# A nanobody against a Burkholderiales host attachment protein

The target was a host attachment protein from Burkholderiales, or possibly one domain of it: MKPDLILVANAANARLYAHSTRERGLLMLDTLQAPESRLHSHELDTGPIGHERSDSRPGGVMLAPRMDAQHKRQLAFARQLAQRIDTALQTHAYGDVVLFAACPFLGKVKNALGADARKALRDAVPLDLTHFDGDELWHRVNNALRPGVGSAG

The starting binder was a nanobody (VHH): QVQLQESGGGLVQPGGSLRLSCAASGSTLSDYAMGWYRQAPGKQREQVATITRDGSTGYADSVKGRFTISRDNAKNTVYLQMNSLKPEDTAVYYCNAVGLGGDENGGNSWGQGTQVTVSS

In silico complex, binder last:
């Protein structure tokens, strides 16, 4: 029986889980953190865009190098996550892949996937679930994948 | 190919304790994420505890504070210490190992299960 891979990520940290529909719960396989992005996740409280604040600055020069460095770090982390998924799939230990991350970071991870991982990708869900764990995470993962479950609020 | 054998189950009174063991052969557990699951008759198998290669642990809400998962690399064994047992904990307990790659085929390995019965 091959479990599916579930990635729960944002631009600063991620958790990789194994999941089988026969069992209730998610088996945590790895935790991954972008070393320098941890300091910026609190400051990136601008929603799913994931960019640093785009305020105008006197001079303007420092904004461009800072945006390039942050963008490069997020791409490097996305590649790290994609490579971890590719490595797992090459073992034939896992079935399908599901990604949970907010845009635009979700797109960076998707674009970094190799061909085999893209074939195994069942769904890419634009939700940042990194704040949840245990039974709550399990419920939210299942709710996000069920048809007809949305924001009924 | 890793093979798993659970032991330590049995009959215990409410409030009692048991320690389950999951001994592995054929491979080193340090390359695996491990979990303990349980299944009561007529119910879906459910995760009760997990431990990553790096030692991070997780628990189902129903067992937090009462159960502790641990590993002993020298004995290639994973344990589940179960304290303050309740009748609701009655189930067959399974050990699960999920490979992360390397020299193992990977996949999802299960033990045969050990019965835990909590009854007065």
């Amino acid at each position: 029986m091959k479990p599916d891979l579930i990635l729960v990520a944002n631009a600063a940290n991620a958790r990789l889980y194994a999941h089988s529909t026969r069992e209730r719960g998610l088996l945590m396989l790895d935790t991954l953190q972008a070393p320098e992005s941890r300091l910026h996740s609190h400051e990136l409280d601008t929603g799913p865009i994931g960019h640093e604040r785009s305020d105008s600055r006197p001079g303007g020069v420092m904004l461009a190098p800072r945006m390039d460095a942050q963008h490069k770090r997020q791409l490097a982390f996305a590649r790290q996550l994609a490579q971890r998924i590719d490595t797992a799939l090459q073992t034939h230990a896992y079935g399908d892949v599901v990604l949970f991350a907010a845009c635009p970071f979700l797109g960076k991870v998707k674009n970094a996937l190799g061909a085999d991982a893209r074939k195994a990708l069942r769904d890419a869900v634009p939700l940042d679930l990194t704040h949840f764990d245990g039974d709550e995470l399990w419920h939210r993962v299942n709710n996000a994948l069920r048809p007809g479950v949305g924001s009924a609020g | 190919q890793v093979q798993l054998q659970e032991s330590g189950g049995g009959l215990v009174q409410p409030g009692g304790s048991l320690r389950l063991s999951c001994a592995a052969s054929g491979s080193t557990l340090s390359d695996y994420a491990m979990g303990w699951y349980r299944q009561a008759p007529g119910k879906q198998r459910e995760q009760v505890a997990t431990i990553t290669r790096d030692g991070s642990t997780g628990y189902a809400d129903s067992v937090k504070g009462r159960f502790t998962i641990s590993r002993d690399n020298a004995k290639n064994t994973v344990y589940l210490q179960m304290n303050s047992l309740k009748p609701e904990d009655t189930a067959v307990y399974y050990c699960n190992a999920v490979g992360l790659g390397g020299d193992e085929n990977g996949g999802n390995s299960w033990g045969q299960g050990t019965q835990v019965t909590v009854s007065s």

The site comprised the target's T21–L26 loop, the L27–T31 strand and a neighbouring helix running into the H92–Y94 loop. Nanobody framework residues Y37, Q44–Q47 and W110 held the first loop, while the CDRs covered the hydrophobic target residues L27, M28, L29 and Y94. Numbering is sequential along each chain and follows no antibody scheme.

All structures and binding outcomes here were predicted by computer, and none was measured. Each round mutated the incumbent, the best design up to that point.

## CDR3 and the strand contact of CDR2

Round 1 made N108A in CDR3, and predicted affinity fell. The asparagine had only grazed target P3, and alanine kept no steady contact. Binder Q47 gained packing against target L26, and binder K64 a salt bridge to target D133, so the contacts did not readily explain the loss. The mutation was dropped.

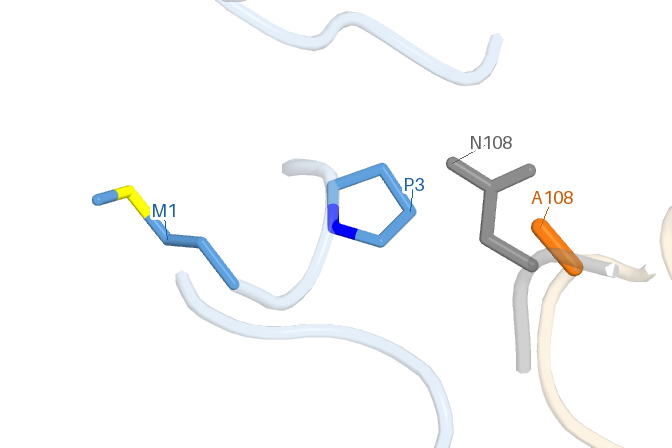
N108A near target M1 and P3, with the old side chain gray, the new one orange and target residues blue. Each close-up shows one of several predicted models, with close polar atoms joined by dashes; the text counts only contacts that most of the models share.

In round 2, G102D in CDR3 was expected to make binding much weaker. The glycine had brushed target T91, and the variant could not be placed reliably on the target. The loop may have needed glycine's flexibility or tolerated another charge poorly.

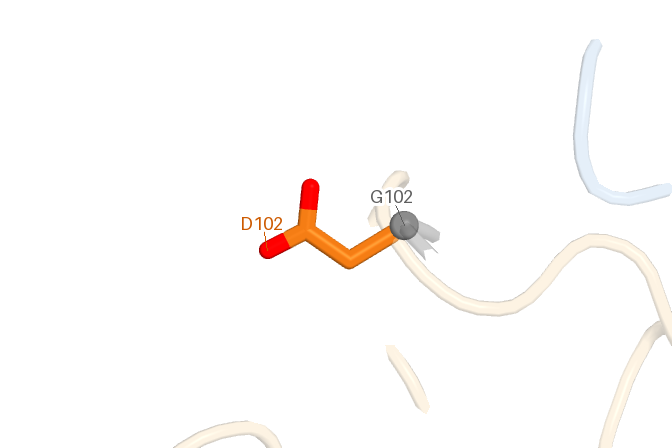
G102D, with no target residue near enough to draw.

With T52V in CDR2, round 3's complex was predicted to form far less readily. Threonine had rested against target M28, whereas valine left no convincing binding mode. The two are nearly the same size, which suggested that the hydroxyl mattered, although no hydrogen bond from it to the target was seen. The starting design remained the incumbent.

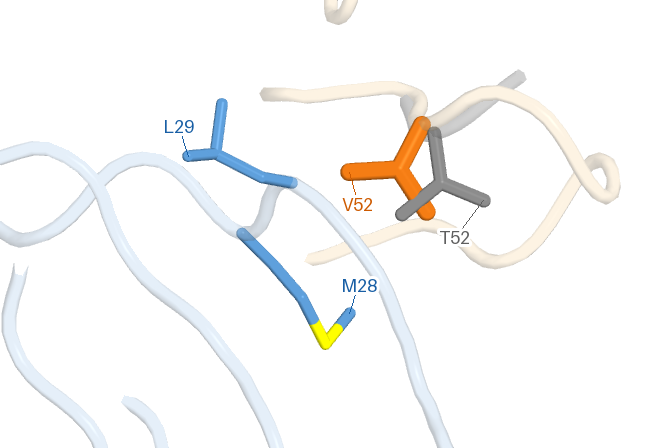
T52V overlaid on the earlier pose, beside target M28 and L29.

## CDR3 at the end of the helix

Round 4 combined G99L, D103G and N105L in CDR3, and computed affinity improved. Binder L99 kept the backbone hydrogen bond to target Y94 and added packing on T91. Binder L105 settled against target T91 and H92, which the asparagine had only skimmed, while position 103 had no steady contact before or after. Binder L100 also reached target D30, and binder G106 formed a main-chain hydrogen bond with target T91.

The leucines plausibly helped by burying surface around the helix end, though no single mutation could be credited. All three were carried forward in the new incumbent.

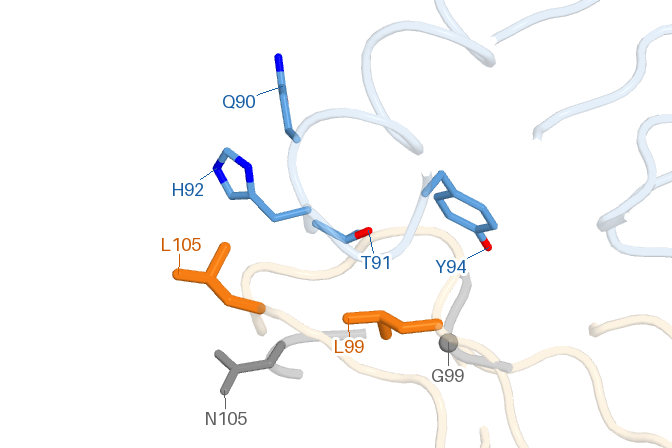
N105L and G99L with target Q90, T91, H92 and Y94.

Round 5 joined D54E and S56Y in CDR2 with L99F, and there was reason to expect much weaker binding. Binder D54 had sat near the like-charged target D30, binder S56 had grazed target M28 and T31, and binder L99 had leaned on target T91. No dependable arrangement remained. Glutamate retained the charge and both aromatics added bulk, but their effects could not be separated.

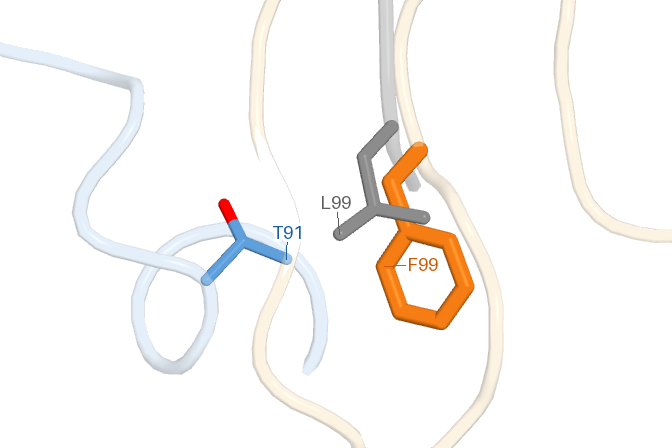
L99F beside target T91.

After S56R, L99V and G106S in round 6, the modelled complex formed far less readily. Its geometry became uncertain, so no new contacts could be assigned. Valine's shorter reach may have cost packing on target T91, or serine may have disturbed the backbone through which binder G106 bonded to that residue. Arginine also brought bulk and charge near the target strand.

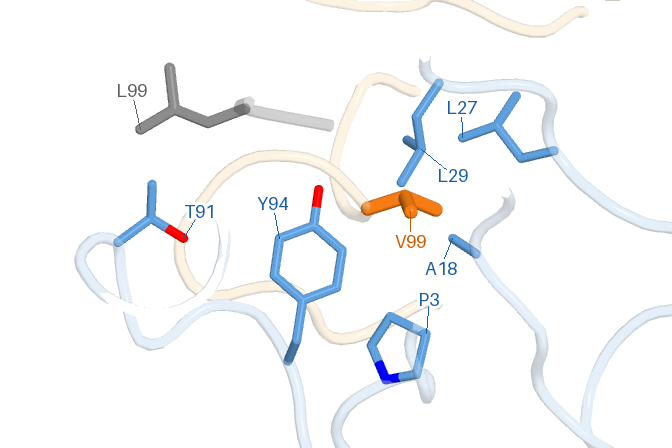
L99V overlaid on the earlier pose, among target residues including L27, L29, T91 and Y94.

Round 7 tried E104S in CDR3, and predicted affinity dropped sharply. Both side chains made only glancing contact with target T91. Elsewhere, binder V98 lost its packing on target Y94, binder L105 came off target T91, and binder Q44 lost a hydrogen bond to the backbone of target R22. The glutamate may therefore have supported the loop's shape indirectly.

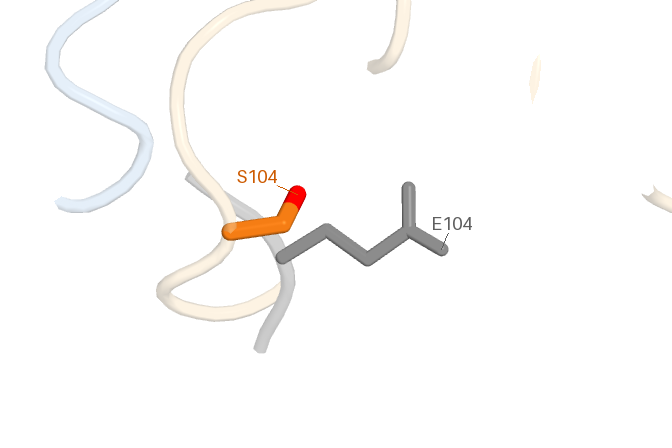
E104S, with no target residue within drawing range.

## Around the L27–T31 strand

In round 8, T50V in CDR2 was expected to weaken binding greatly. Threonine had lain against target L27, and although valine might seem a good partner for leucine, the variant found no credible placement. As at binder position 52, replacing a hydroxyl with a methyl appeared to remove something useful beside the strand.

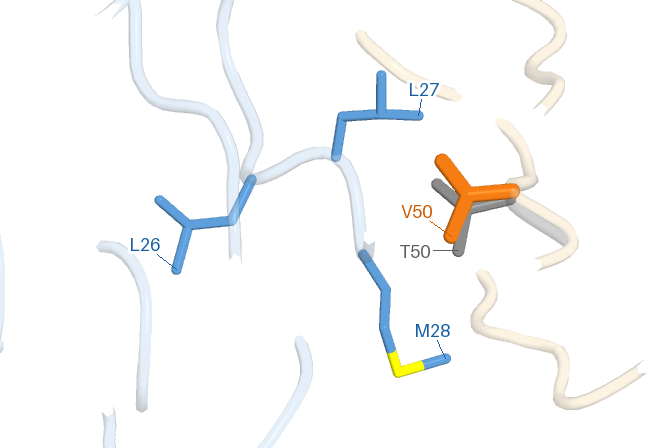
T50V overlaid on the earlier pose, with target L26, L27 and M28.

With A33W, S56D and G101S, one in each CDR, round 9's complex was predicted to assemble much less readily. Binder A33 had fitted against target L29, while binder S56 lightly touched the strand and G101 the helix, at target T87 and T91. The variant had no reliable orientation. Crowding by tryptophan was a plausible cause, but it was not tested alone.

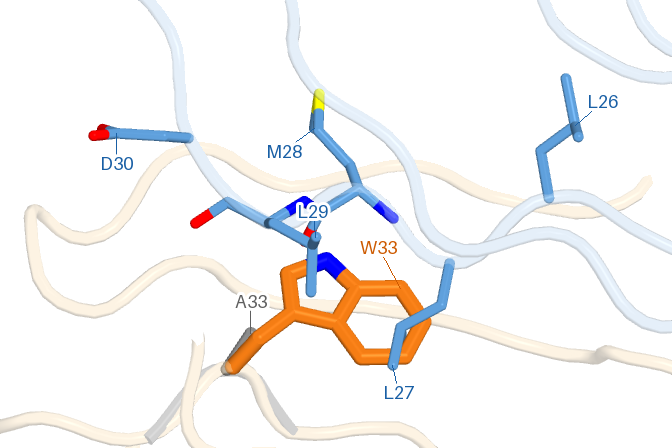
A33W overlaid on the earlier pose, with target L26 through D30.

Round 10 brought D54L, S56D and L99I, and computed affinity was greatly reduced. No trustworthy complex emerged. Leucine removed the acid near target D30, but aspartate put another close to the same strand, and isoleucine reshaped the side chain that had met target T91. Any of these could have contributed.

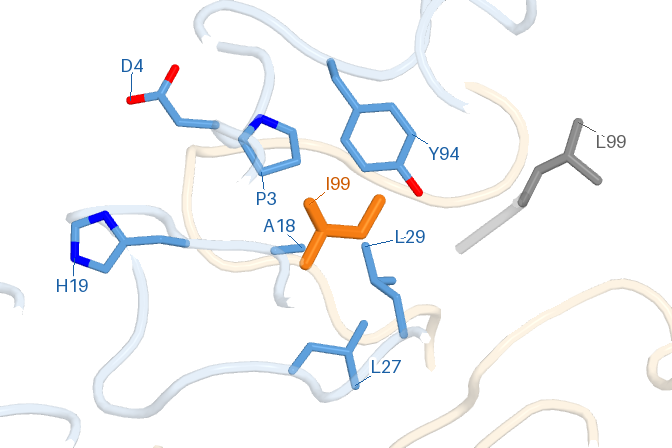
L99I overlaid on the earlier pose, among target residues including P3, L27, L29 and Y94.

For round 11's G35R, T57V and L99A, the expectation was far weaker binding. Binder G35 in CDR1 and T57 in CDR2 had skimmed target L27 and M28 respectively, and the new contacts could not be resolved. Arginine may have lacked room, while alanine removed most of the side chain that had covered target T91. The round 4 design remained the incumbent.

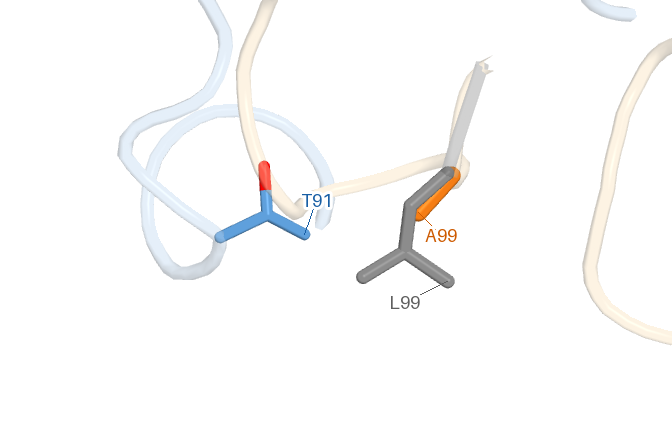
L99A overlaid on the earlier pose, beside target T91.

## The CDR3 flank and the strand-facing loops

With G107D in CDR3, round 12's complex was predicted to form less readily. Glycine had brushed target A93, and aspartate made no lasting contact. Binder L100 lost its packing on target D30, which perhaps outweighed the separation of two positive charges, binder R53 and target R84.

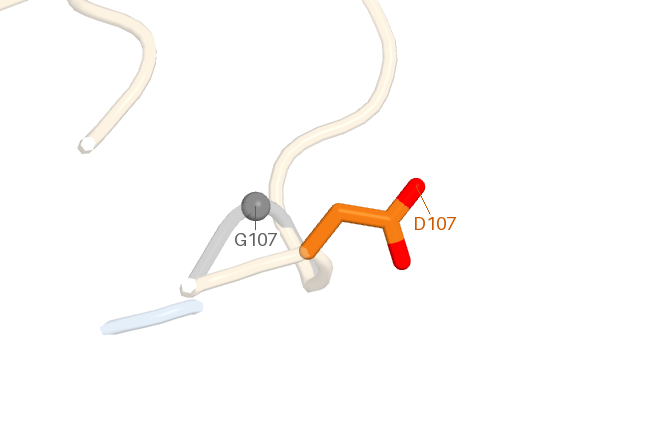
G107D, with no target residue close enough to show.

Round 13 made A33E in CDR1, and modelled affinity fell steeply. Alanine's contact with target L29 gave way to a complex with no well-defined pose. A longer, charged side chain probably suited this hydrophobic spot poorly, and a preference for something small would also fit the tryptophan variant.

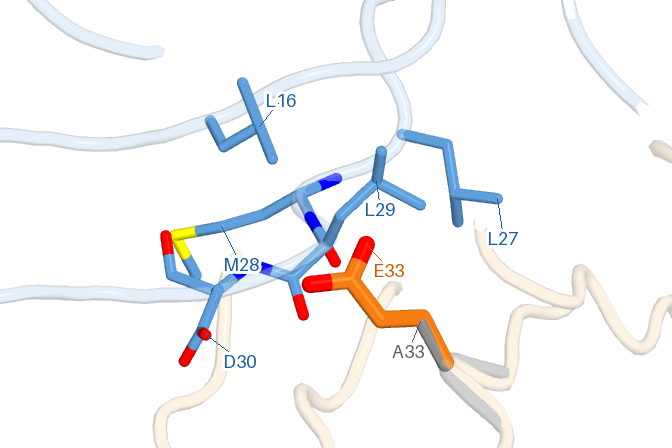
A33E overlaid on the earlier pose, with target L16 and L27 through D30.

In round 14, G35P, S56L and G58M were expected to make binding much weaker. All three original residues had been small and in marginal contact with the target strand, at L27, M28 or T31. The variant could not be positioned with confidence. Proline may have distorted the binder's backbone, or the larger CDR2 side chains may have obstructed its approach.

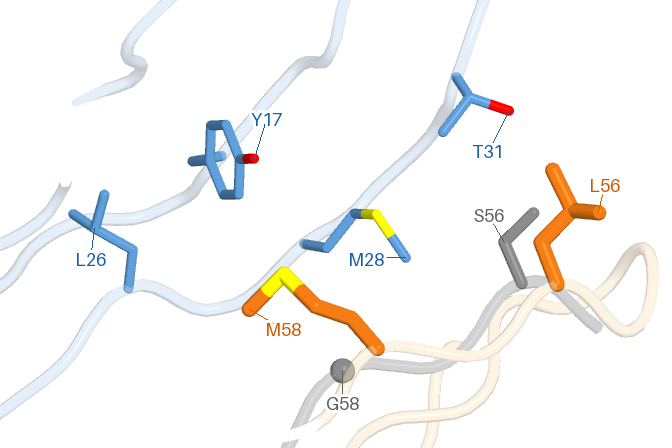
G58M and S56L with target Y17, L26, M28 and T31.

After M34A in CDR1, round 15's complex was predicted to form more readily. Methionine and alanine alike scarcely touched target L27. However, binder T50 moved its packing from target L27 to M28 and gained a hydrogen bond to the M28 backbone, while binder D61 stopped packing against the like-charged target D135. Position 34 usually points into a nanobody's core, so trimming it may have let CDR2 settle differently. M34A was kept, giving a new incumbent.

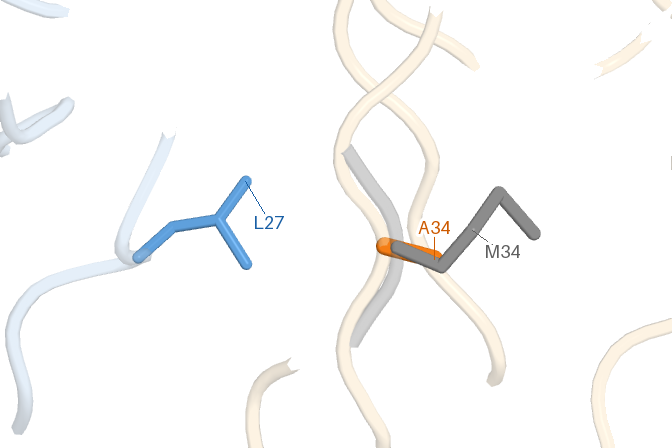
M34A beside target L27.

## CDR3 against target T91 and H92

Round 16 tested L99I alone, and predicted affinity was much reduced. Isoleucine preserved both the packing on target T91 and the backbone bond to Y94. Yet binder L105 lost its hold on target T91, and binder T50 returned to target L27, giving up both interactions with M28. Binder D61 again pressed on target D135, and a salt bridge from binder K64 to target D133 did not compensate. Branching closer to the backbone may have shifted how the whole nanobody sat.

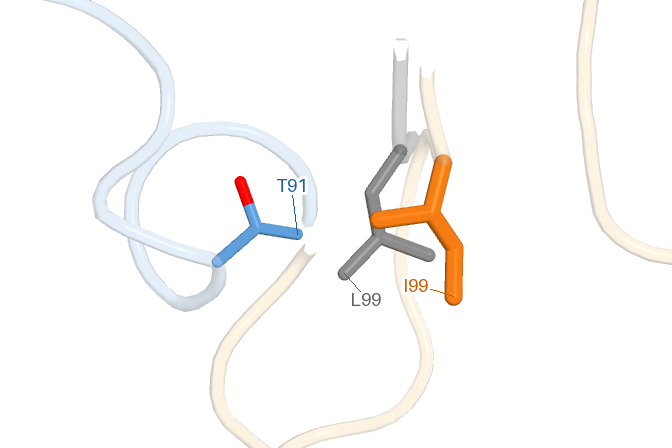
L99I beside target T91.

Round 17 combined G35D, E104D and L105V, with far weaker binding expected. The variant gave no interpretable binding mode. It put a charge where glycine had grazed target L27 and shortened two CDR3 side chains, including the leucine that had covered target T91 and H92. Their individual costs remained unknown, and the incumbent stayed.

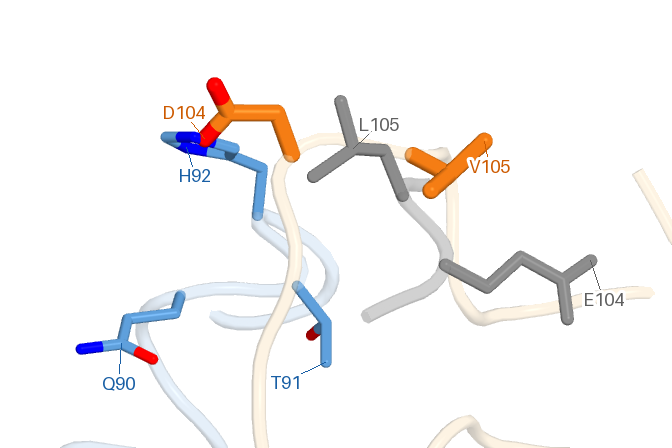
L105V and E104D overlaid on the earlier pose, with target Q90, T91 and H92.

## What the target wants from a binder

The best design came from round 15, carried M34A, G99L, D103G and N105L, and was predicted to bind far better than the start: QVQLQESGGGLVQPGGSLRLSCAASGSTLSDYAAGWYRQAPGKQREQVATITRDGSTGYADSVKGRFTISRDNAKNTVYLQMNSLKPEDTAVYYCNAVLLGGGELGGNSWGQGTQVTVSS

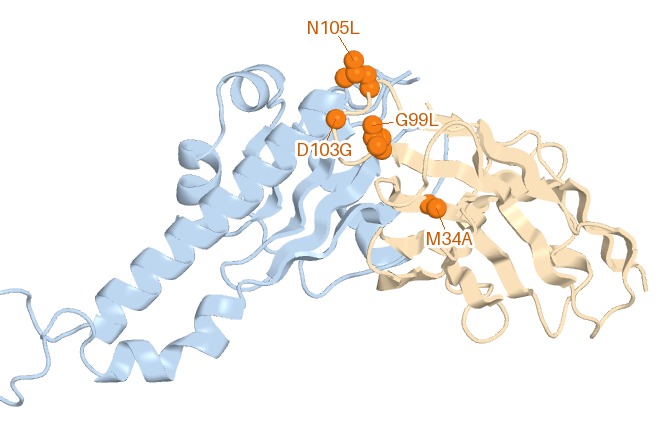
The final complex, with the target pale blue, the binder pale orange and side chains that differ from the start as orange spheres.

The predictions favored a binder that held three parts of the target. At the T21–L26 loop, binder Y37, Q44–Q47 and W110 supplied packing and hydrogen bonds to the backbone, though none was varied. Along the strand, the preference was for small alanines at binder positions 33 and 34 and hydroxyl-bearing threonines at 50 and 52, with hydrophobic V98 and L100 alongside. Around target T91, H92 and Y94, the favored CDR3 had leucines at 99 and 105 and backbone hydrogen bonds from 99 and 106, and it retained G102, E104, G107 and N108 despite their sparse contacts.

The predictions argued against valine at binder positions 50 or 52, isoleucine at 99, serine at 104, alanine at 108, and acids at 33, 102 or 107. Larger residues at 35 and 56, and the other replacements for L99, also fared badly, but were tried only in combinations. Overall, the predictions favored compact side chains against the strand and leucine packing from a glycine-rich loop at the end of the helix.